# Recognition of a tRNA ligase B5 domain by an antibody Fv

The target was the B5 domain of the phenylalanine--tRNA ligase beta subunit from Pyrococcus horikoshii, part of the enzyme that attaches phenylalanine to its tRNA.

Target sequence: LTPKEFEVELDYIRKLSGLELNDGEIKELLEKMMYEVEISRGRAKLKYPAFRDDIMHARDILEDVLIAYGYNNIEP

The site comprised the strand from F6 to E9, a hairpin from E38 to K45 that turned at R41 and G42, and the helical residues Y12 and A58. The binder was an antibody Fv.

Starting design: VH: QVELVQSGAEVKKPGESLKISCKGSGYDFNSKWLGWVRQAPGKGLEWMGEIIPSYGGTEYSPSFQGQVTISADKSISTAYLQWSSLKASDTAMYYCARFNIDANAYDYWGQGTLVTVSS VL: DIALTQPASVSGSPGQSITISCTGTSSDVGADLKFSWYQQHPGKAPKLMIYEDSKRPSGVSNRFSGSKSGNTASLTISGLQAEDEADYYCSSTTDNSPELVFGGGTKLTVL

This is the structural model for those sequences.
Amino acid sequence: LTPKEFEVELDYIRKLSGLELNDGEIKELLEKMMYEVEISRGRAKLKYPAFRDDIMHARDILEDVLIAYGYNNIEP
Amino acid sequence: QVELVQSGAEVKKPGESLKISCKGSGYDFNSKWLGWVRQAPGKGLEWMGEIIPSYGGTEYSPSFQGQVTISADKSISTAYLQWSSLKASDTAMYYCARFNIDANAYDYWGQGTLVTVSS
Amino acid sequence: DIALTQPASVSGSPGQSITISCTGTSSDVGADLKFSWYQQHPGKAPKLMIYEDSKRPSGVSNRFSGSKSGNTASLTISGLQAEDEADYYCSSTTDNSPELVFGGGTKLTVL
């Protein structure tokens, strides 16, 4: 099985989350959620395991960022 | 095969609206950014902006912000470039192109749509 | 902001090598410009020739090579052929901005 891919703007993640995260922080958070992350033009190309059937929209990526952020930081 | 097929040439008058299209096939259309590039007669290439159809995110060049609307219908793998009121200065060839993030470049281009706006 | 400057024209004879330059500037501190090159024959869509400063897409002749020094990119065409006569555009992006910019284009004349 090949990994699945999704592309998303990092500013979209910041805007919807309300968090002041730089590109590296978003990348680190997503890597904790098992994403391989490549960044270009303020955009992330995400690769993730094929068994993740729940990744269908940019909102799902945001949810993973928030989950990882919540473990690292209680109360934003 | 990756293909981008654009709608046919248009001849319009100033003040008219226009929506031209770019249909993609042979790849996951909704997951890749698609850009629009203008080329006025005898002039160079100008980046107008981009869209990612999966969630509708758009980016516009400052020169074109507010001048055109970029949209997509992901159910038919089609992106659009739209004017509400054409000007003679909109006369140009318009290309769509797929952005390849690994290459940091447009790797596949449509054939172009010539738009002529004259009185 | 990215601005790209190319010479308006260059010329060469068949069999020679020529180099087209593209000098970029960016007002963003820490921005690292990534360059690509496109060939456009009259009446045709542009074709990607070089990406990521120096890489060639599959199907592009190894006579075309790219390099970068600082924020100046170079496209070199060796063994110049008549069909290389075209307009060449550099393009640039950065890692931290959605902006993509084309240079003004360089007309290559072979003869």

Binder residues carry H: or L: for the heavy or light chain, target residues have no prefix, and numbering is sequential along each chain. Every structure and binding outcome here was predicted, and none was measured.

## The heavy-chain loops and CDR-L3

The first candidate, H:F99Q in CDR-H3, appeared likely to impair predicted binding relative to the starting design, which served as the current lead. It exchanged an aromatic ring for a polar amide. Neither design could be placed reliably on the target, so no contact explained the result.

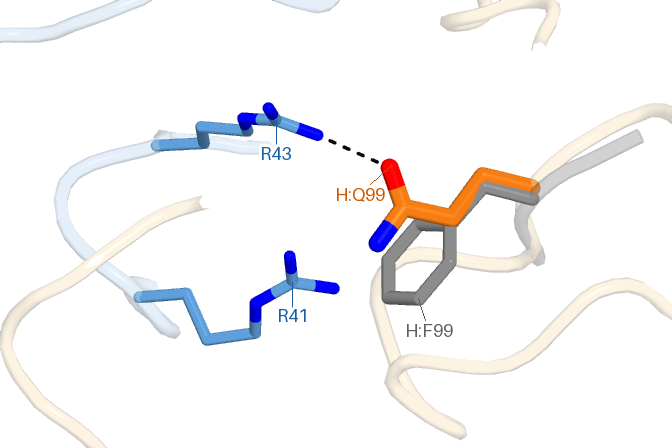
H:F99Q is shown with R41 and R43, the old side chain in gray, the new one in orange and target residues in blue. Each close-up shows one of several predicted models, with close polar atoms joined by dashes; the text goes by what most predictions agree on, which may be fewer bonds.

With H:Y55E in CDR-H2, the modelled binder probably held the target less tightly. A carboxylate replaced a broad phenolic ring, but the binding geometry remained uncertain and offered no explanation.

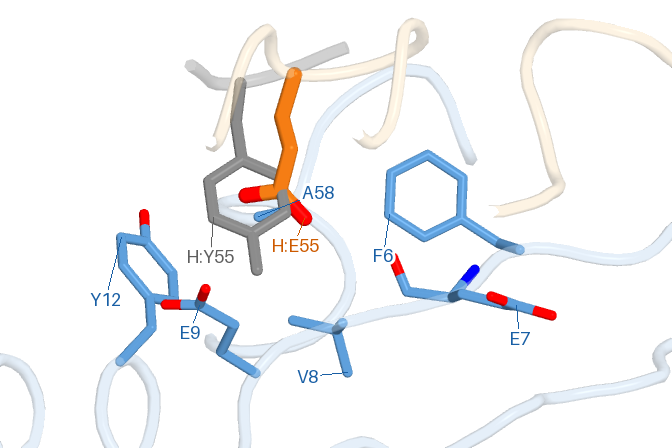
H:Y55E is shown with target residues F6 to E9, Y12 and A58.

L:L100I in CDR-L3 was expected, with some doubt, to lower affinity. Isoleucine preserved the size of leucine while moving its branch toward the backbone. Again, no dependable arrangement of the complex emerged.

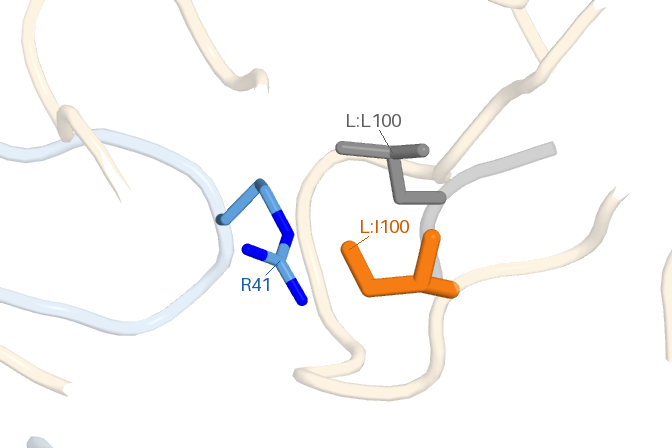
L:L100I is shown with target residue R41.

For the CDR-L3 pair L:T94Y and L:D95W, predicted affinity declined from that of the current lead. Adjacent large aromatics may have been hard to accommodate where small polar residues had been, but no trustworthy contacts were available, and neither substitution was tried alone.

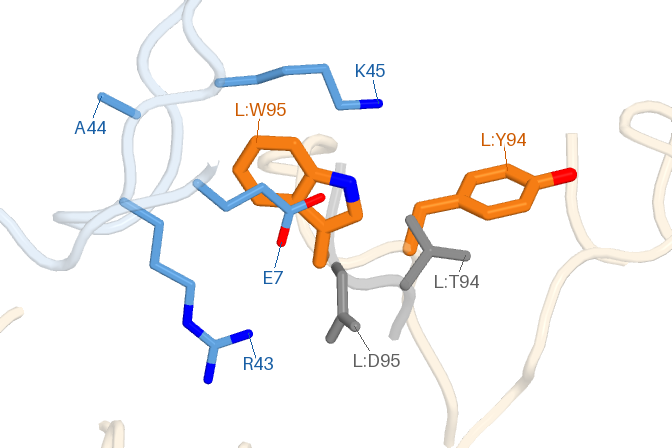
L:T94Y and L:D95W are shown with target residues E7, R43, A44 and K45, with the old binder laid onto the new pose.

As far as predicted binding went, H:Y106D in CDR-H3 was detrimental. The loop may have needed an aromatic ring here, though that inference rested on chemistry alone because the binder's placement was still unresolved.

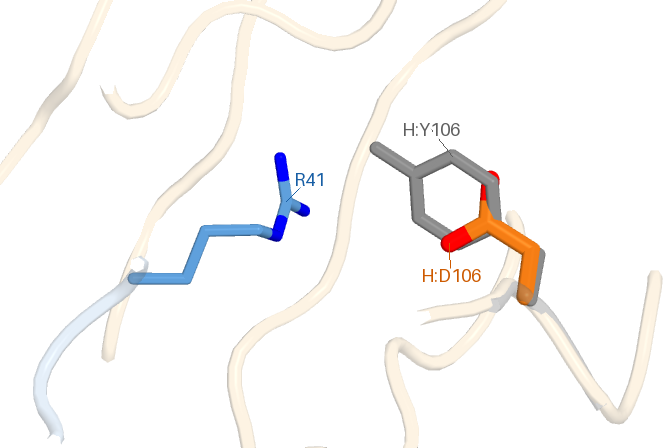
H:Y106D is shown with target residue R41, with the old binder laid onto the new pose.

Carrying H:Y55F, the design was probably a weaker binder in the prediction. Only a hydroxyl was removed from CDR-H2, and neither model was definite enough to assign it a partner. The starting design remained the current lead.

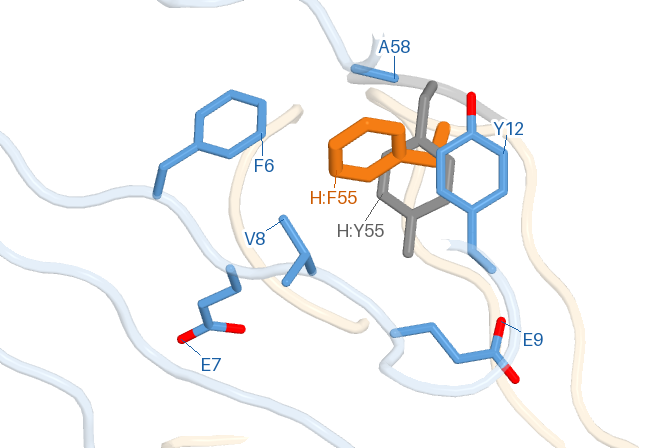
H:Y55F is shown with target residues F6 to E9, Y12 and A58.

## CDR-H3, the light chain and the hairpin

H:I101F in CDR-H3, together with L:D32E in CDR-L1, appeared to improve predicted binding greatly. The previously uncertain complex now had a defined geometry. H:F101 lay against E7 and the hairpin residues E38, I39, S40, R43, A44 and K45, where the backbone and the aliphatic stems of charged side chains could plausibly support a flat ring.

L:E32 made no persistent contact with the target. This pointed toward the phenylalanine as the cause, but no candidate separated the substitutions. Both were carried forward in the current lead.

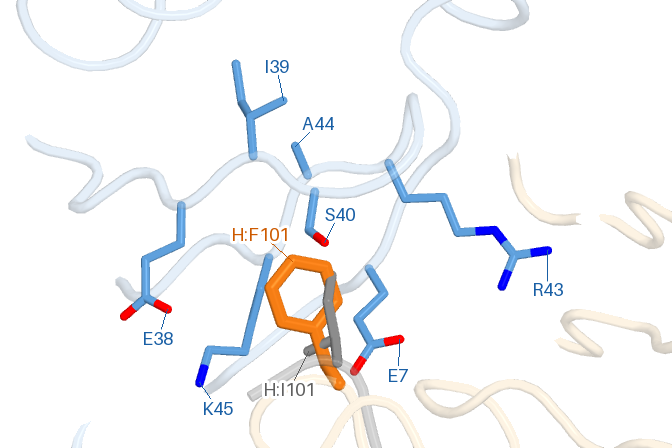
H:I101F is shown with target residues E7, E38 to S40 and R43 to K45.

With L:T93S in CDR-L3, the binder was predicted to hold the target more tightly. Serine rested against R41 just as threonine had. Elsewhere, H:N104 gained a hydrogen bond to S40, and the backbone of L:T94 gained one to the backbone of R41. Removing the methyl group may have let the loop settle better around the hairpin turn. The substitution was kept.

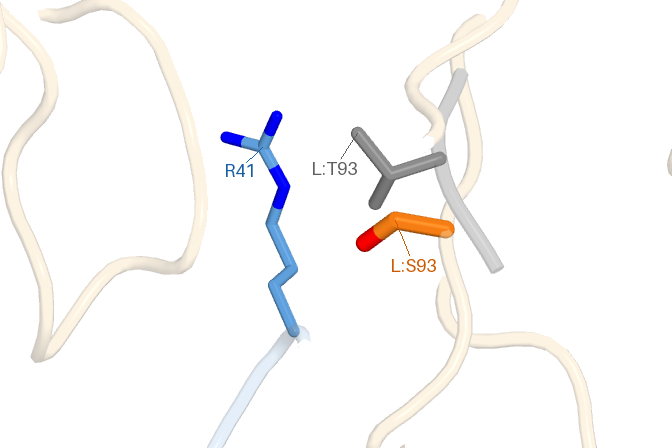
L:T93S is shown with target residue R41.

H:N104S in CDR-H3 was expected to leave affinity about where it was. Serine preserved the hydrogen bond that asparagine had made to S40, suggesting that either small polar residue could serve. H:Y55 also came against F6, without evident benefit. The current lead retained asparagine.

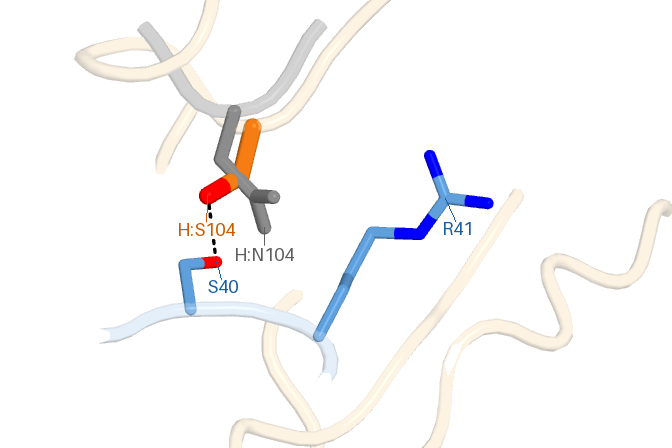
H:N104S is shown with target residues S40 and R41.

For H:Y106F, computed affinity improved over the current lead. The tyrosine had only grazed R41, and phenylalanine had no lasting target contact, so the effect was presumably indirect. In CDR-H2, H:E59 gained a salt bridge with R43 and contact with E9. Given the earlier result with aspartate, position H:106 seemed to favor a ring without a polar tip, perhaps to support the loop. This candidate became the current lead.

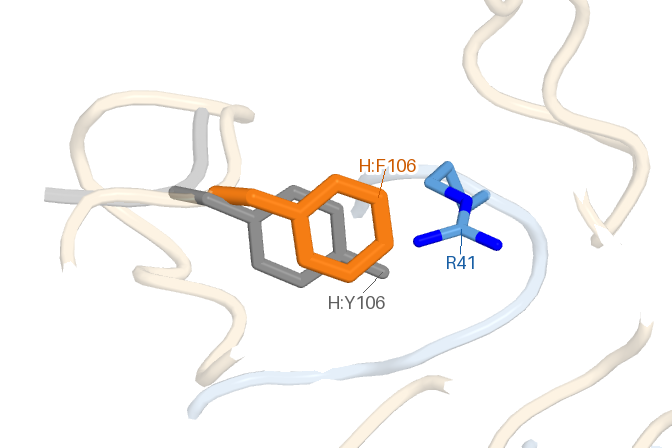
H:Y106F is shown with target residue R41.

## CDR-H2 and the strand from F6 to E9

H:Y55F, tried again in this background, was strongly detrimental to predicted binding. Tyrosine had nestled against V8, E9, Y12 and A58 and hydrogen-bonded to the backbone and side chain of E9. Phenylalanine kept only the packing against E9. The H:K32 salt bridge with E7 and the H:E59 contact with E9 also disappeared, while L:D95 gained contact with I39.

The hydroxyl apparently anchored the ring across this patch. The chemical change that had helped at H:106 was costly here, where the hydroxyl had partners on the target, and tyrosine stayed.

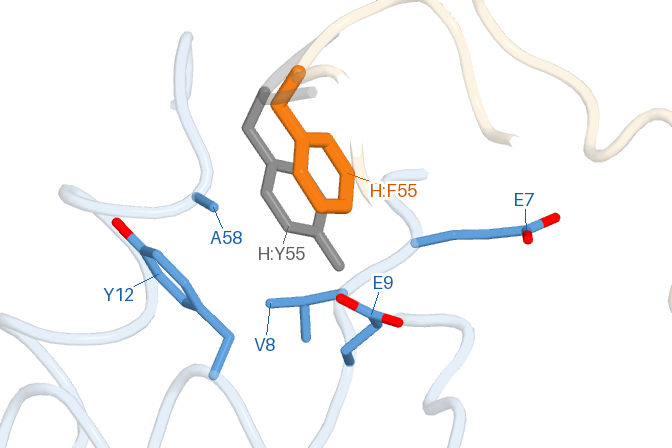
H:Y55F is shown with target residues E7, V8, E9, Y12 and A58.

Carrying H:S54Y at the neighboring position, the design was predicted to be a weaker binder than the current lead. Serine had scarcely reached F6, whereas tyrosine pressed against F6 and the target histidine H57 and hydrogen-bonded to H57 and the M56 backbone. However, H:E59 lost contact with E9, H:N104 lost its bond to S40, and H:D102 approached the similarly charged E5. The larger residue may have made its contacts by shifting the rest of the binder, and it was not kept.

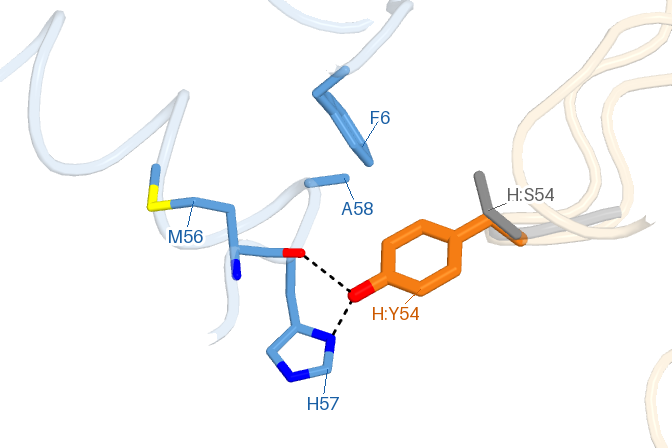
H:S54Y is shown with target residues F6, M56, H57 and A58.

## The flank and turn of the hairpin

H:D102S in CDR-H3 appeared to have essentially no effect on predicted binding. Aspartate had formed a salt bridge with K45 while lying near the negative charge of E38. Serine hydrogen-bonded to K45, and H:W33 gained contact with E7. Losing an attraction and a repulsion together may have balanced out, and the current lead was unchanged.

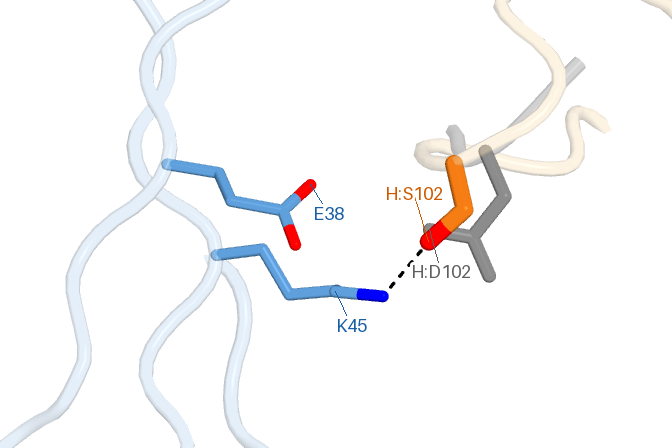
H:D102S is shown with target residues E38 and K45.

With L:T94D in CDR-L3, the modelled binder held the target about as tightly as before. The threonine's backbone hydrogen bond with R41 gave way to a glancing contact. The backbone bonds from L:D95 to R41 and G42 were lost too, as was the H:N104 bond to S40. New packing of H:W33 against E7 and H:S54 against F6 may have compensated, but the contacts did not fully explain the tolerance. Threonine was retained.

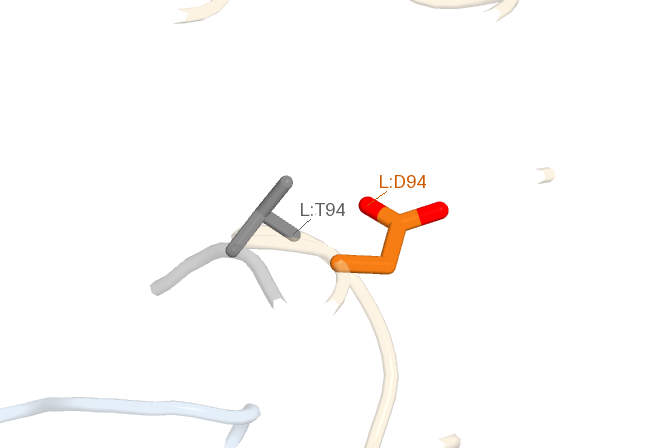
L:T94D is shown with no target residue close enough to be drawn.

## Around E7, R41 and R43

H:I52K in CDR-H2 was expected to lower affinity sharply. Isoleucine had rested against E7, and lysine formed a salt bridge with it instead. Meanwhile, H:K32 lost its own bridge to E7, and H:Y55 lost its contact with V8 and its bond to the E9 backbone. H:W33 gained a hydrogen bond to E7, and L:D95 met I39. The new lysine seemed to compete for an already paired carboxylate while disturbing the tyrosine, and it was set aside.

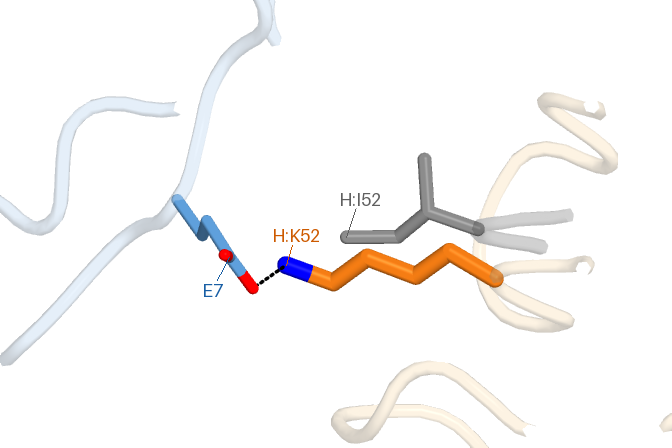
H:I52K is shown with target residue E7.

For H:E50Q, also in CDR-H2, predicted affinity fell far below that of the current lead. Glutamate had formed salt bridges with R41 and R43, and with glutamine the binder could no longer be placed reliably. Since these side chains are nearly the same size, the negative charge was most likely what mattered. Glutamate stayed.

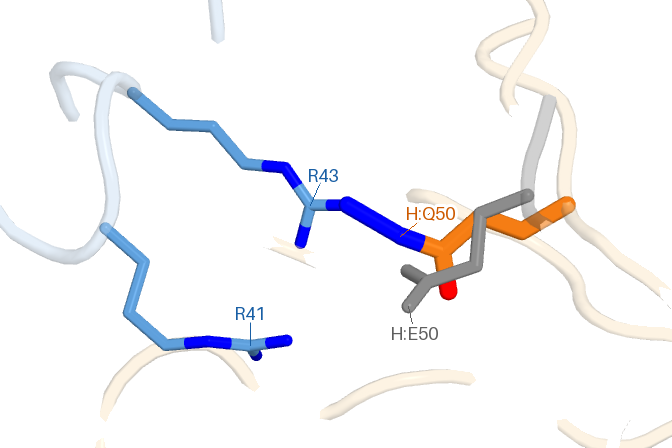
H:E50Q is shown with target residues R41 and R43.

In terms of modelled binding, L:P98W in CDR-L3 was highly detrimental. The backbone hydrogen bond from this position to R41 survived, but the bonds from L:T94 to R41 and H:N104 to S40 were lost, along with the H:E59 contact with E9. Similar losses had been tolerated with L:T94D, so the contacts were an incomplete explanation. The loop may have depended on the rigidity or compactness of proline, which was retained.

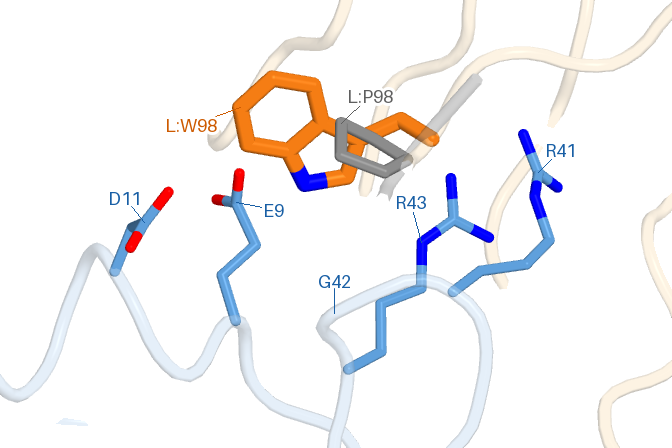
L:P98W is shown with target residues E9, D11, R41, G42 and R43.

Carrying H:K32H in CDR-H1 and L:L100D in CDR-L3, the design was predicted to be a much weaker binder. Histidine merely brushed E7, where lysine had formed a salt bridge, and aspartate replaced the leucine's packing against R41 with a salt bridge. H:E59 lost its interactions with E9 and R43, and H:N104 its bond to S40. New contacts from L:S97 and L:P98 to R41, and from H:S54 to F6, evidently did not compensate. The lost positive charge, the cost of burying a carboxylate, or both could have been responsible. Neither substitution was kept.

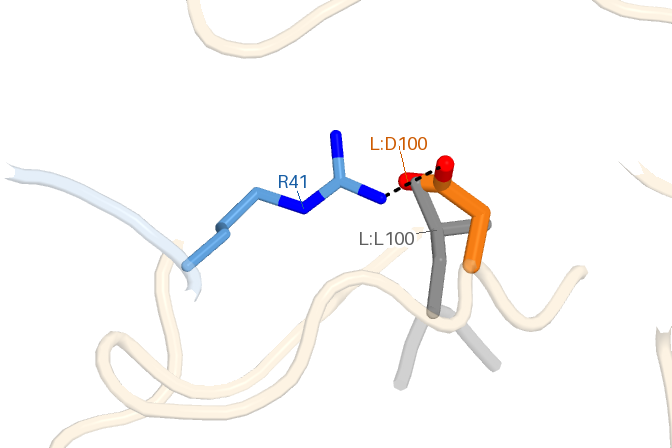
L:L100D is shown with target residue R41.

## The interface as a whole

The best design overall combined H:I101F, H:Y106F, L:D32E and L:T93S. It had a well-defined modelled interface and was predicted to bind far better than the starting design.

Final design: VH: QVELVQSGAEVKKPGESLKISCKGSGYDFNSKWLGWVRQAPGKGLEWMGEIIPSYGGTEYSPSFQGQVTISADKSISTAYLQWSSLKASDTAMYYCARFNFDANAFDYWGQGTLVTVSS VL: DIALTQPASVSGSPGQSITISCTGTSSDVGAELKFSWYQQHPGKAPKLMIYEDSKRPSGVSNRFSGSKSGNTASLTISGLQAEDEADYYCSSSTDNSPELVFGGGTKLTVL

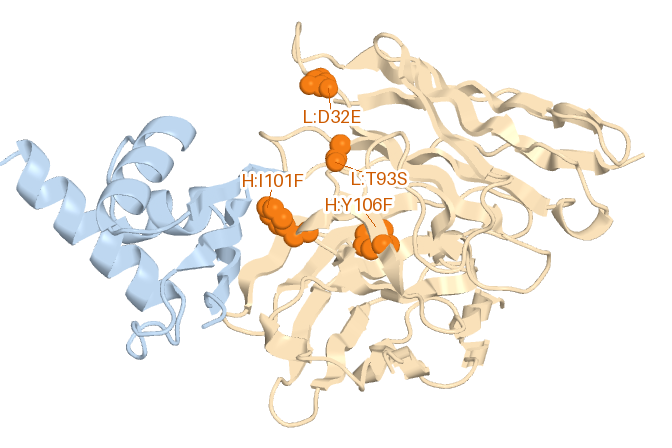
The final complex is shown with the target in pale blue, the binder in pale orange and the side chains that differ from the start as orange spheres.

At the hairpin, the predictions favored phenylalanine at H:101 lying across the strands, although it was introduced only alongside L:D32E. They also favored a carboxylate at H:50 to pair with R41 and R43, with H:E59 adding a bridge to R43. Around R41, the preferred arrangement had hydrophobic packing from H:F99 and L:L100, a small serine at L:93 and proline at L:98. Away from direct contact, phenylalanine suited H:106.

Along the strand from F6 to E9, the predictions favored tyrosine at H:55 with its hydroxyl intact, a small residue at H:54, and nonpolar isoleucine at H:52, leaving E7 paired with H:K32. Serine was tolerated at H:102 and H:104, and aspartate at L:94.

The changes to avoid were neutralizing H:E50, removing the H:Y55 hydroxyl, placing bulky aromatics at H:54 or L:98, and introducing a rival positive charge beside E7. In these predictions, a new salt bridge or hydrogen bond was a poor trade when it displaced established contacts elsewhere in the interface.